An arginine sits in a surface loop of the bacterial enzyme cytokinin riboside 5'-monophosphate phosphoribohydrolase, its long, positively charged side chain next to a stretch of accessible backbone. This site was the target for a 92-residue helical minibinder. All structures here were modelled, and whether an edit strengthened binding, weakened it or left it alone was computed rather than measured.

Target sequence: MDKQTTITLKKVCVYCASSDQCDQVYKEAAFEVGSQLAKNGVSIVYGGSSSGLMGSLADGAIKHGGKITGILPEFLNSVERVHTGLDDLIFVKDLHERKRLMIEGVDGVVSLPGGTGTFEELLEAMTWKRLGLYLNPIILVNTKNYFEPLIQLIEKAITERFLTPDQRQIFKIINFPGELISILKNNN

Starting binder: MTPLERRLARLNARGAITDRERAYLTALWERLDRRRERVERPATDAGRPPSPRDQARIEANLRLQKPIAVVLNHAKKVDREARARGLGPLPR

Predicted structure:
């Protein structure tokens, strides 16, 4: 990794699951991501839930005095456990507005493990970066190699010429939350 | 609109809340959340979605939890913004 450039790291968005039933190691990683960002003065934008990885992320940030903003669609009012300790809570009308507002003005995108909603958010961010509409890092937190099948699918898309080899550089992978701040600050 | 929902709307409009109000709302949210979890747990343990009846009960509970969370979050934001302007903590 070229260390000739560093960026001022003020704000990141985090994509992750709200499922409560995953292995505790995923929740521990989410908590530590929140803690690491907060300890380094980086504000967080996320999905606003108190469940699962979202809850763990928020709790980690709050424990260390970090600023955290939740963005929730209005139509999920009856199915979402809205977190009670956020610094800001924004309701939006649809999932397109949520994704746009979450990535707006951020210095990095961080994806923790999740399901189809997380994949949709991550792939849209990757597409925006491929098109030059988003220029900052995209980091996958690869706890238990969770993202390996997705990485393999992207590599197959390159092999089959649906993507070019340089497009593998759109995202970076870390295995442990402790690597996060360094990789976000060293944008190649 | 229920009396609780009206009270929550008034508290949210006021912005700042007292320590007593915060403690009450936090405890209420936690009690509602434990009730929601108890309804959900059998389906979770069986690895399947809740029955339509149980899903309706979960959603009714979450419908009460949301405005409580909104009040608590808004009060935190108001307190933070007051401190940033040098006004100190709002009255407890």
């Amino acid at each position: 990794m070229d260390k000739q450039t560093t960026i001022t790291l003020k704000k990141v968005c985090v994509y992750c699951a709200s499922s409560d039933q995953c292995d505790q190691v995923y929740k521990e990683a989410a908590f530590e991501v929140g803690s690491q960002l907060a300890k380094n003065g980086v504000s967080i934008v996320y999905g606003g839930s108190s469940s699962g990885l979202m809850g763990s992320l928020a709790d980690g940030a709050i424990k260390h005095g970090g600023k955290i903003t939740g963005i929730l669609p209005e139509f999920l009012n009856s199915v979402e456990r809205v977190h009670t300790g956020l610094d800001d809570l924004i309701f939006v009308k649809d999932l397109h507005e949520r994704k746009r507002l979450m990535i707006e003005g951020v210095d990095g995108v961080v994806s923790l493990p999740g399901g189809t909603g997380t994949f949709e958010e991550l792939l849209e961010a990757m597409t925006w970066k491929r098109l030059g509409l988003y220029l900052n890092p995209i980091i996958l937190v690869n706890t238990k190699n969770y993202f390996e099948p997705l990485i393999q699918l992207i590599e197959k898309a390159i092999t089959e010429r649906f993507l070019t080899p340089d497009q593998r550089q759109i995202f970076k992978i870390i295995n442990f939350p402790g690597e996060l701040i360094s990789i976000l600050k060293n944008n190649n | 609109m229920t009396p609780l929902e009206r009270r929550l709307a008034r508290l949210n409009a006021r912005g700042a809340i007292t320590d007593r109000e915060r403690a009450y709302l936090t405890a209420l949210w936690e009690r509602l959340d434990r009730r929601r979890e108890r309804v959900e747990r059998p389906a979770t343990d069986a690895g399947r979605p809740p029955s339509p009846r149980d899903q309706a009960r979960i959603e009714a509970n979450l419908r009460l939890q949301k405005p409580i969370a909104v009040v608590l979050n808004h009060a935190k934001k108001v307190d933070r913004e007051a401190r940033a302007r040098g006004l100190g903590p709002l009255p407890r």

At the start, the binder's second helix met target Arg81 through a salt bridge from Asp33, while its Trp29 rested against target Thr84. The third helix supplied most of the interface, running past target Asn77 and Ser78, along the loop, and on to the acidic pair Asp87 and Asp88.

## Round 1: positions 44 and 73

The first round changed binder threonine 44 to valine and asparagine 73 to valine, a pair predicted to improve binding. In the third helix, Asn73 had hydrogen-bonded to the backbone of target His83, Gly85 and Leu86. Valine gave up those bonds but kept contact with target Thr84 and Leu86 and also reached Asp88 and Leu89. In the second helix, position 44 largely withdrew from target Gln21.

Binder Arg80 also lost its backbone bond and packing with target Asp87, along with a close approach to the like-charged Lys67. Broader nonpolar contact at 73 may explain the gain, though this round could not separate the edits. Both were carried forward.

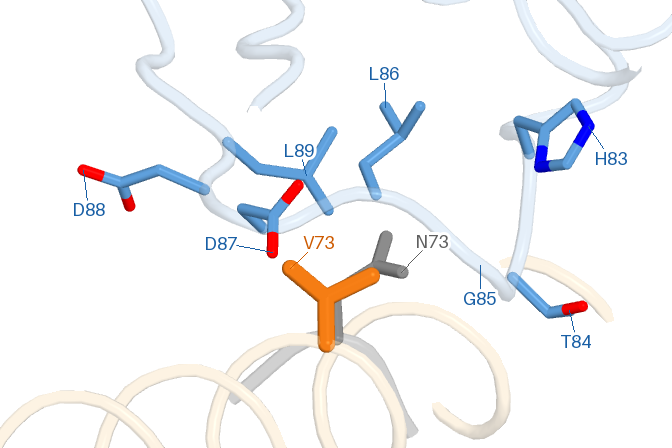
Binder asparagine 73 to valine beside target His83 to Leu89, with the old side chain in gray, the new one in orange and target residues in blue. Dashes in these pictures mark polar contacts in a single prediction; the discussion ignores those that don't recur across predictions.

## Round 2: positions 59 and 63

Changing binder glutamate 59 to valine and arginine 63 to tyrosine was expected to reduce affinity sharply. Both sat early in the third helix, where Glu59 had leaned on target Val79 and Arg63 had no consistent partner. The variant could not be placed reliably on the target, so its contacts offered no explanation. Neither edit was kept.

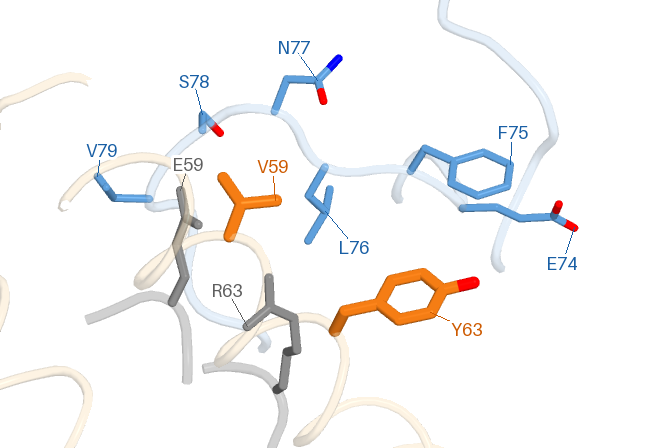
Binder glutamate 59 to valine and arginine 63 to tyrosine, with target Glu74 to Val79.

## Round 3: positions 59 and 66

Binder glutamate 59 to isoleucine came with lysine 66 to tyrosine, and the pair was predicted to impair binding severely. Glu59 had touched target Val79, and Lys66 had lain against target Asn77 and Phe91. No trustworthy bound arrangement emerged afterward. A rigid aromatic ring may fit poorly where a flexible lysine had been, but either edit could have been responsible, and both were dropped.

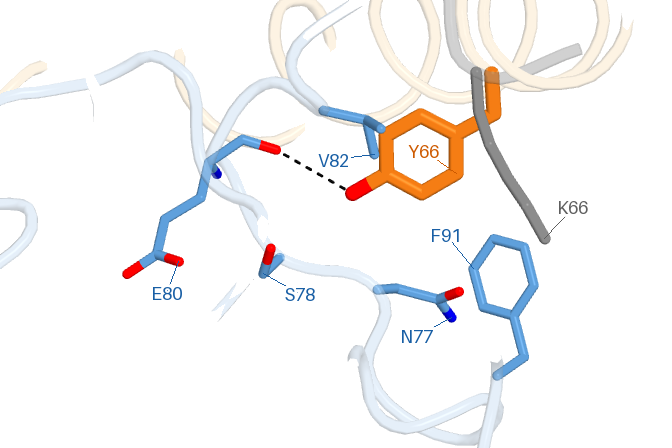
Binder lysine 66 to tyrosine, with target Asn77, Ser78, Glu80, Val82 and Phe91.

## Round 4: position 33

A single binder edit, aspartate 33 to glutamine, was expected to reduce affinity greatly. Aspartate had formed the salt bridge to target Arg81, and with glutamine the binder's placement became uncertain. Glutamine can hydrogen-bond, but it is longer and uncharged. The negative charge plausibly mattered all the more because the binder's own Arg36 lay close to that target arginine. Asp33 stayed.

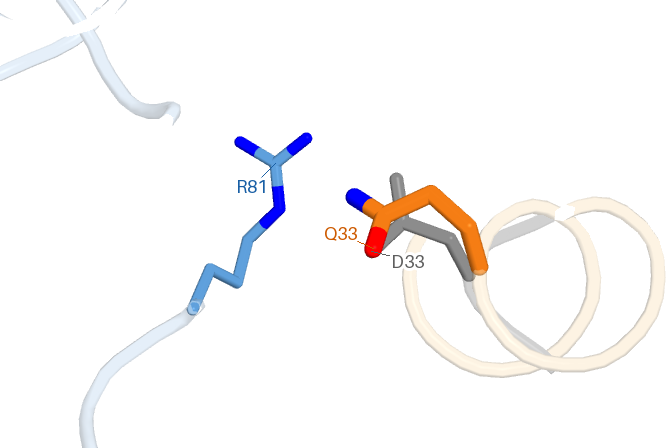
Binder aspartate 33 to glutamine near target Arg81, with the variant laid onto the earlier design's pose.

## Round 5: positions 33 and 59

With binder aspartate 33 changed to threonine and glutamate 59 to arginine, the prediction was badly impaired binding. The original residues had met target Arg81 and Val79 respectively, while the new ones had no dependable position. Threonine cannot form a salt bridge, and the pair made the binder more positive near a target arginine. That is a possible cause, though neither edit was isolated. Both were discarded.

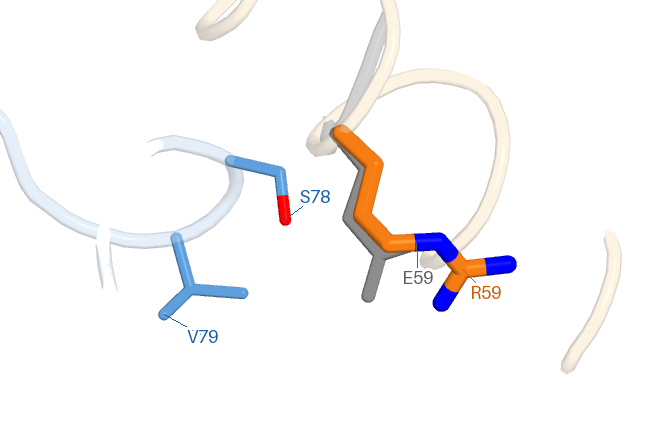
Binder glutamate 59 to arginine near target Ser78 and Val79, with the variant superimposed on the earlier pose.

## Round 6: position 69

Binder alanine 69 to glutamate was predicted to leave binding about the same. Midway along the third helix, alanine had nestled against target Val82 and Thr84. Glutamate added a hydrogen bond to the Val82 backbone but lost Thr84. Binder Lys66 gained bonds to the backbone of target Asn77 and Glu80, while contacts with target Phe91 and Leu89 disappeared. New polar bonds seem to have been offset by lost packing, and alanine was retained.

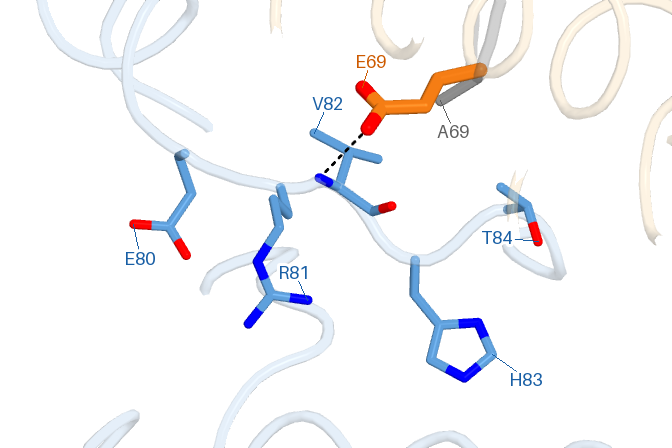
Binder alanine 69 to glutamate alongside target Glu80 to Thr84.

## Round 7: positions 33 and 59

Combining binder aspartate 33 to glutamine with glutamate 59 to leucine was expected to reduce affinity steeply. In place of the salt bridge to target Arg81 and the contact with Val79, there was no reliable model of the complex. Glutamine 33 had done similar damage alone, so leucine evidently did not rescue it. The pair was set aside.

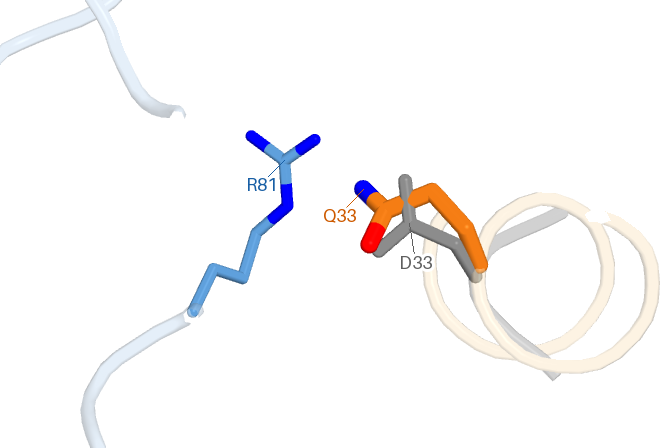
Binder aspartate 33 to glutamine beside target Arg81, with the variant overlaid on the earlier pose.

## Round 8: position 59

For binder glutamate 59 to glutamine, expected affinity was essentially unchanged. The neutral side chain only grazed target Val79, where glutamate had made fuller contact, and binder Arg80 settled against target Asp87. The charge at 59 therefore appeared dispensable. The edit was not adopted.

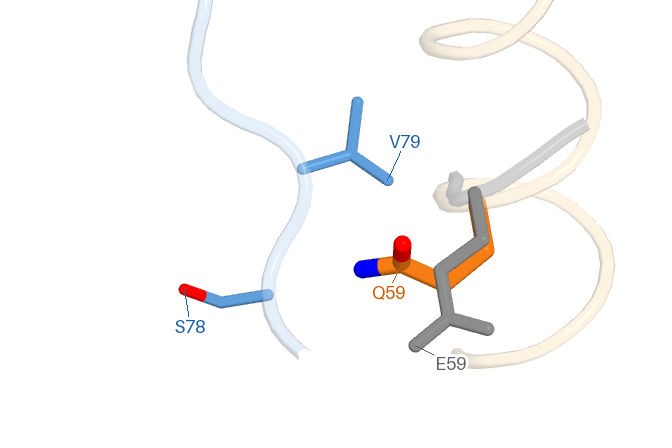
Binder glutamate 59 to glutamine, with target Ser78 and Val79.

## Round 9: position 66

Changing binder lysine 66 to asparagine was predicted to improve binding. Lysine had rested against target Asn77 and Phe91. Asparagine instead hydrogen-bonded to the backbone of target Asn77, Glu80 and Val82 and to the Asn77 side chain, while fitting against Val82. Its short amide can both donate and accept hydrogen bonds, which probably suited the loop's exposed peptide groups.

Binder Trp29 and Asp33 also gained packing against target Arg81, although binder Val73 lost touch with target Leu89. This became the best design so far.

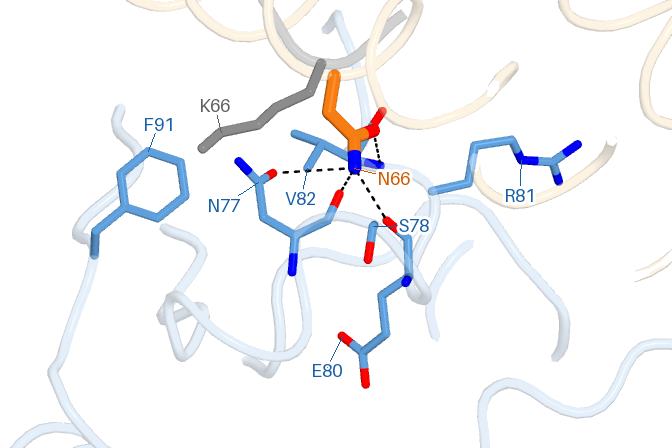
Binder lysine 66 to asparagine among target residues including Asn77, Glu80, Val82 and Phe91.

## Round 10: position 14

Binder arginine 14 to proline was expected to reduce affinity. Neither residue made lasting contact with the target from this spot in the first helix, so the interface did not explain the result. Proline lacks the backbone hydrogen that helices rely on and may have disturbed the fold. Arginine stayed.

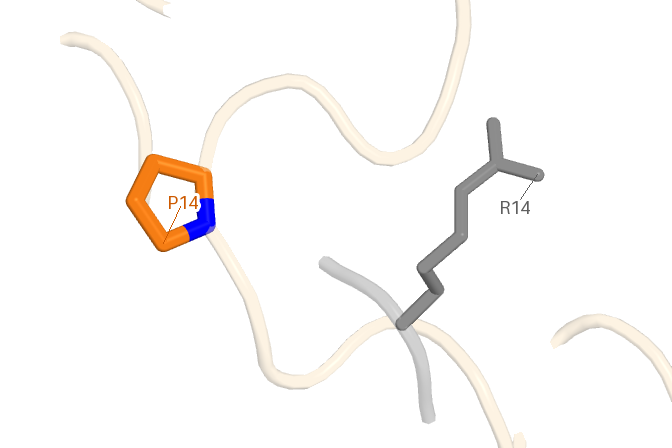
Binder arginine 14 to proline, with the old binder laid onto the new pose and no target residue near enough to draw.

## Round 11: position 59

When binder glutamate 59 was changed to serine, predicted binding held steady. In the best design so far, glutamate only brushed target Ser78, whereas serine hydrogen-bonded to that residue's backbone. A bond at the edge of an interface may do little more than replace one with water. The edit was left behind.

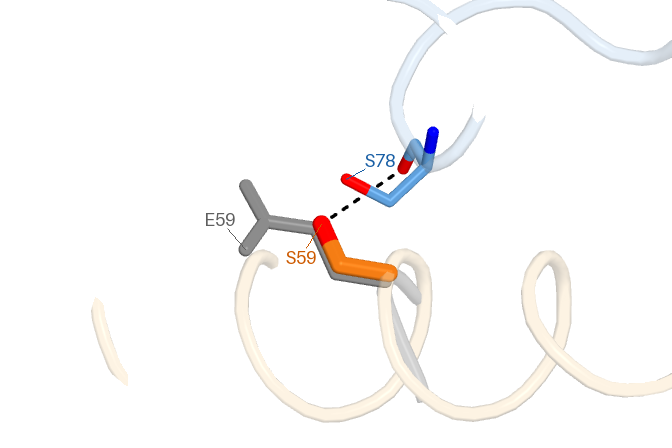
Binder glutamate 59 to serine next to target Ser78.

## Round 12: position 76

Binder lysine 76 to asparagine was expected to enhance affinity. Late in the third helix, lysine had bonded to the backbone of target Gly85 and formed a salt bridge with Asp87. Asparagine exchanged these for hydrogen bonds to the backbone of target Thr84 and Leu86. Nearby, binder Arg80 gained bonds to the backbone of target Gly65 and Gly66 and contact with Lys67.

A compact amide may have held the loop more precisely than a mobile lysine, while binder Arg80 still offered target Asp87 a positive partner. The edit was carried forward.

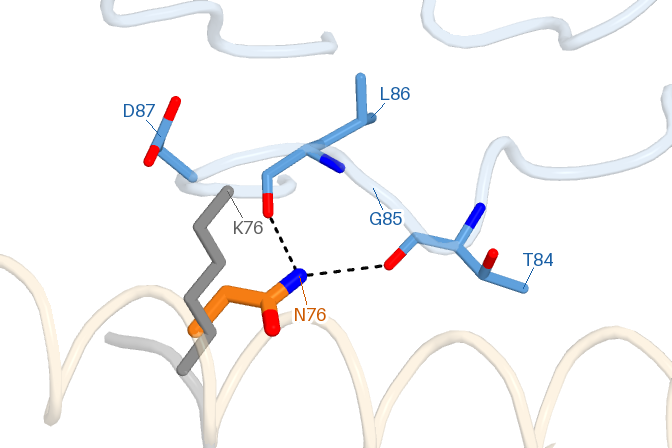
Binder lysine 76 to asparagine, with target Thr84, Gly85, Leu86 and Asp87.

## Round 13: position 39

Editing binder valine 39 to isoleucine made no appreciable difference to predicted binding. This second-helix position did not consistently engage the target before or after, so the extra carbon presumably had nothing to add to the interface. Valine remained.

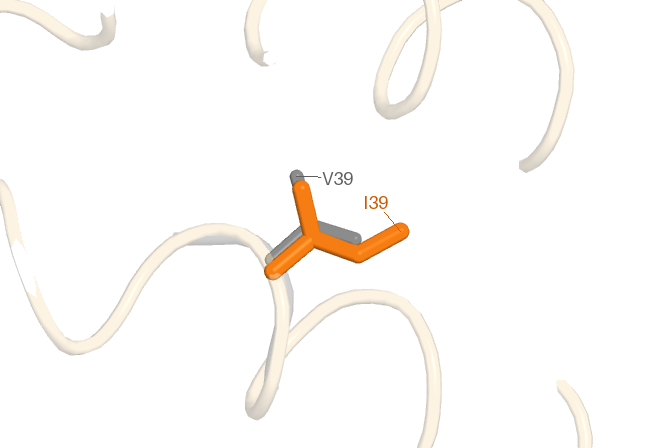
Binder valine 39 to isoleucine, with no target residue close enough to show.

## Round 14: positions 68 and 75

Together, binder isoleucine 68 to valine and alanine 75 to glycine were predicted to impair binding severely. Neither third-helix position had a regular target partner in either design. Yet binder Asn76 lost its bonds to target Thr84 and Leu86, and binder Arg80 traded a backbone bond with target Gly65 for one with Asp87. Binder Gln65 picked up contact with target Arg81.

Glycine tends to loosen helices and could have unsettled its neighbor Asn76, though the paired edits left that uncertain. Both were dropped.

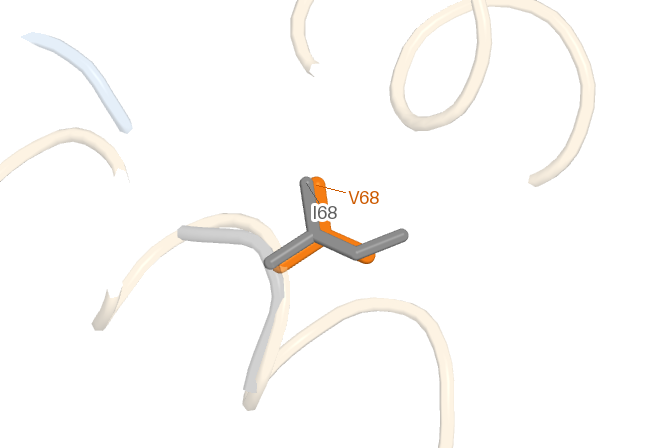
Binder isoleucine 68 to valine, with no target residue within drawing range.

## Round 15: position 73

Changing binder valine 73 back to asparagine was expected to reduce affinity. Asparagine recovered its bonds to the backbone of target His83, Gly85 and Leu86 and still touched Thr84 and Leu86, but it lost valine's contact with target Asp88. Burying an amide means stripping away its water, and here the bonds may not have repaid that cost. Tested alone, this reversal supported valine, which stayed.

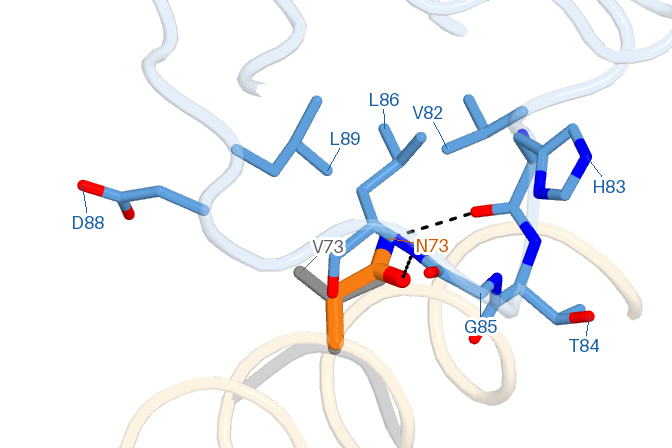
Binder valine 73 to asparagine among target residues including His83, Thr84, Gly85, Leu86 and Asp88.

## Round 16: position 30

Binder glutamate 30 to arginine reversed a charge in the second helix and was predicted to have little effect on binding. Neither side chain formed a persistent contact with the target, which probably explains why charge mattered less here than one turn away at binder Asp33. The edit was not kept.

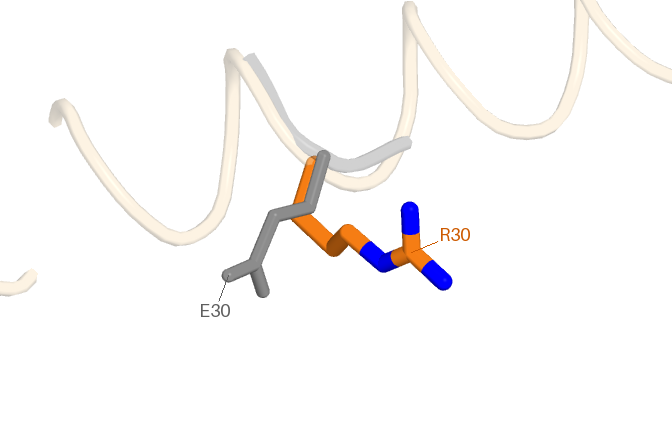
Binder glutamate 30 to arginine, with no target residue near enough to appear.

## Round 17: position 68

On its own, binder isoleucine 68 to valine was expected to preserve affinity. Neither residue engaged the target consistently. This suggested that the large loss in round 14 came from glycine 75 or from the combination, although glycine was not tested alone. Isoleucine was retained.

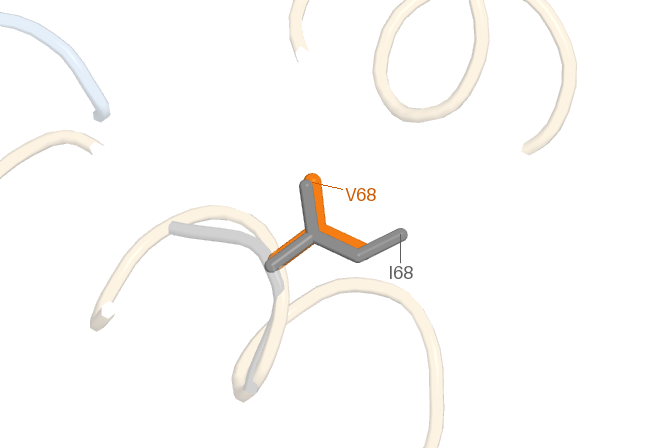
Binder isoleucine 68 to valine, too far from the target for any of its residues to be drawn.

## Round 18: positions 39 and 91

Pairing binder valine 39 to isoleucine with proline 91 to arginine left predicted binding much as it was. Position 39 lay in the second helix and 91 in the tail loop, and neither had a stable target contact before or after. Neither edit was taken up.

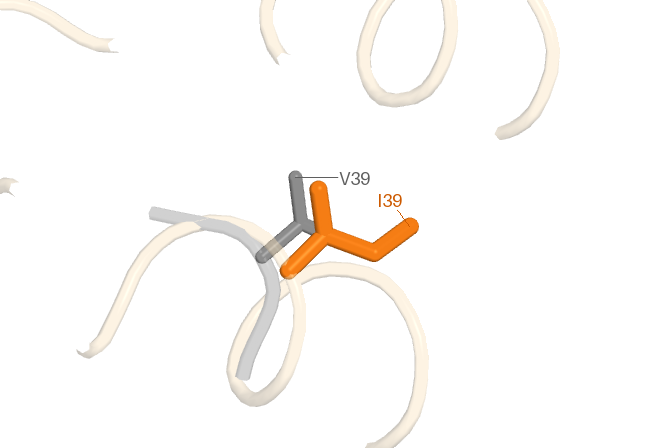
Binder valine 39 to isoleucine, with no target residue close enough to include.

## What this target wants

The best design overall came from round 12. It carried threonine 44 to valine, lysine 66 to asparagine, asparagine 73 to valine and lysine 76 to asparagine. Together these were predicted to improve binding greatly over the start, and the interface was modelled with confidence.

Final binder: MTPLERRLARLNARGAITDRERAYLTALWERLDRRRERVERPAVDAGRPPSPRDQARIEANLRLQNPIAVVLVHANKVDREARARGLGPLPR

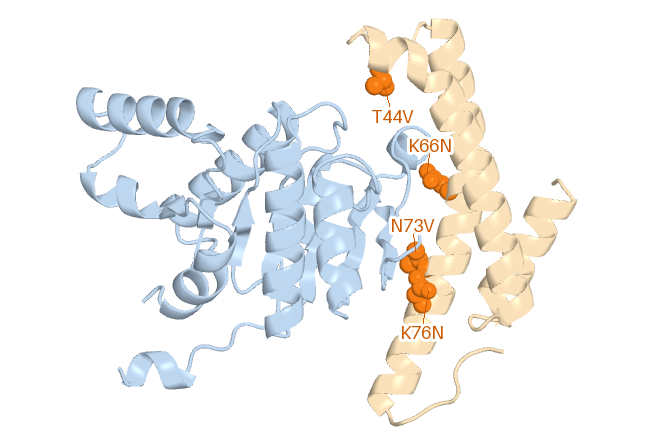
The whole final complex, with the target in pale blue, the binder in pale orange and side chains that differ from the start as orange spheres.

The predictions favored a helix laid along the target's loop, with short amides at binder positions 66 and 76 bonding to its backbone. Between them, position 73 did better with nonpolar valine against target Thr84, Leu86 and Asp88, so additional hydrogen bonds were not always a gain. On the second helix, the predictions favored a negatively charged aspartate at 33, facing target Arg81.

In support, binder Trp29, Ala69 and Leu72 surrounded target Thr84, and binder Val70 met target Phe91. Binder Lys77 and Arg80 formed salt bridges with target Asp88 and Asp87 respectively. Of these supporting positions, only 69 was tested. At the rim, binder position 59 tolerated glutamine or serine.

The predictions argued against removing the charge at binder position 33 or putting proline into the first helix at 14. More tentatively, because they appeared only in paired edits, they also disfavored a bulky ring at 66 and glycine at 75.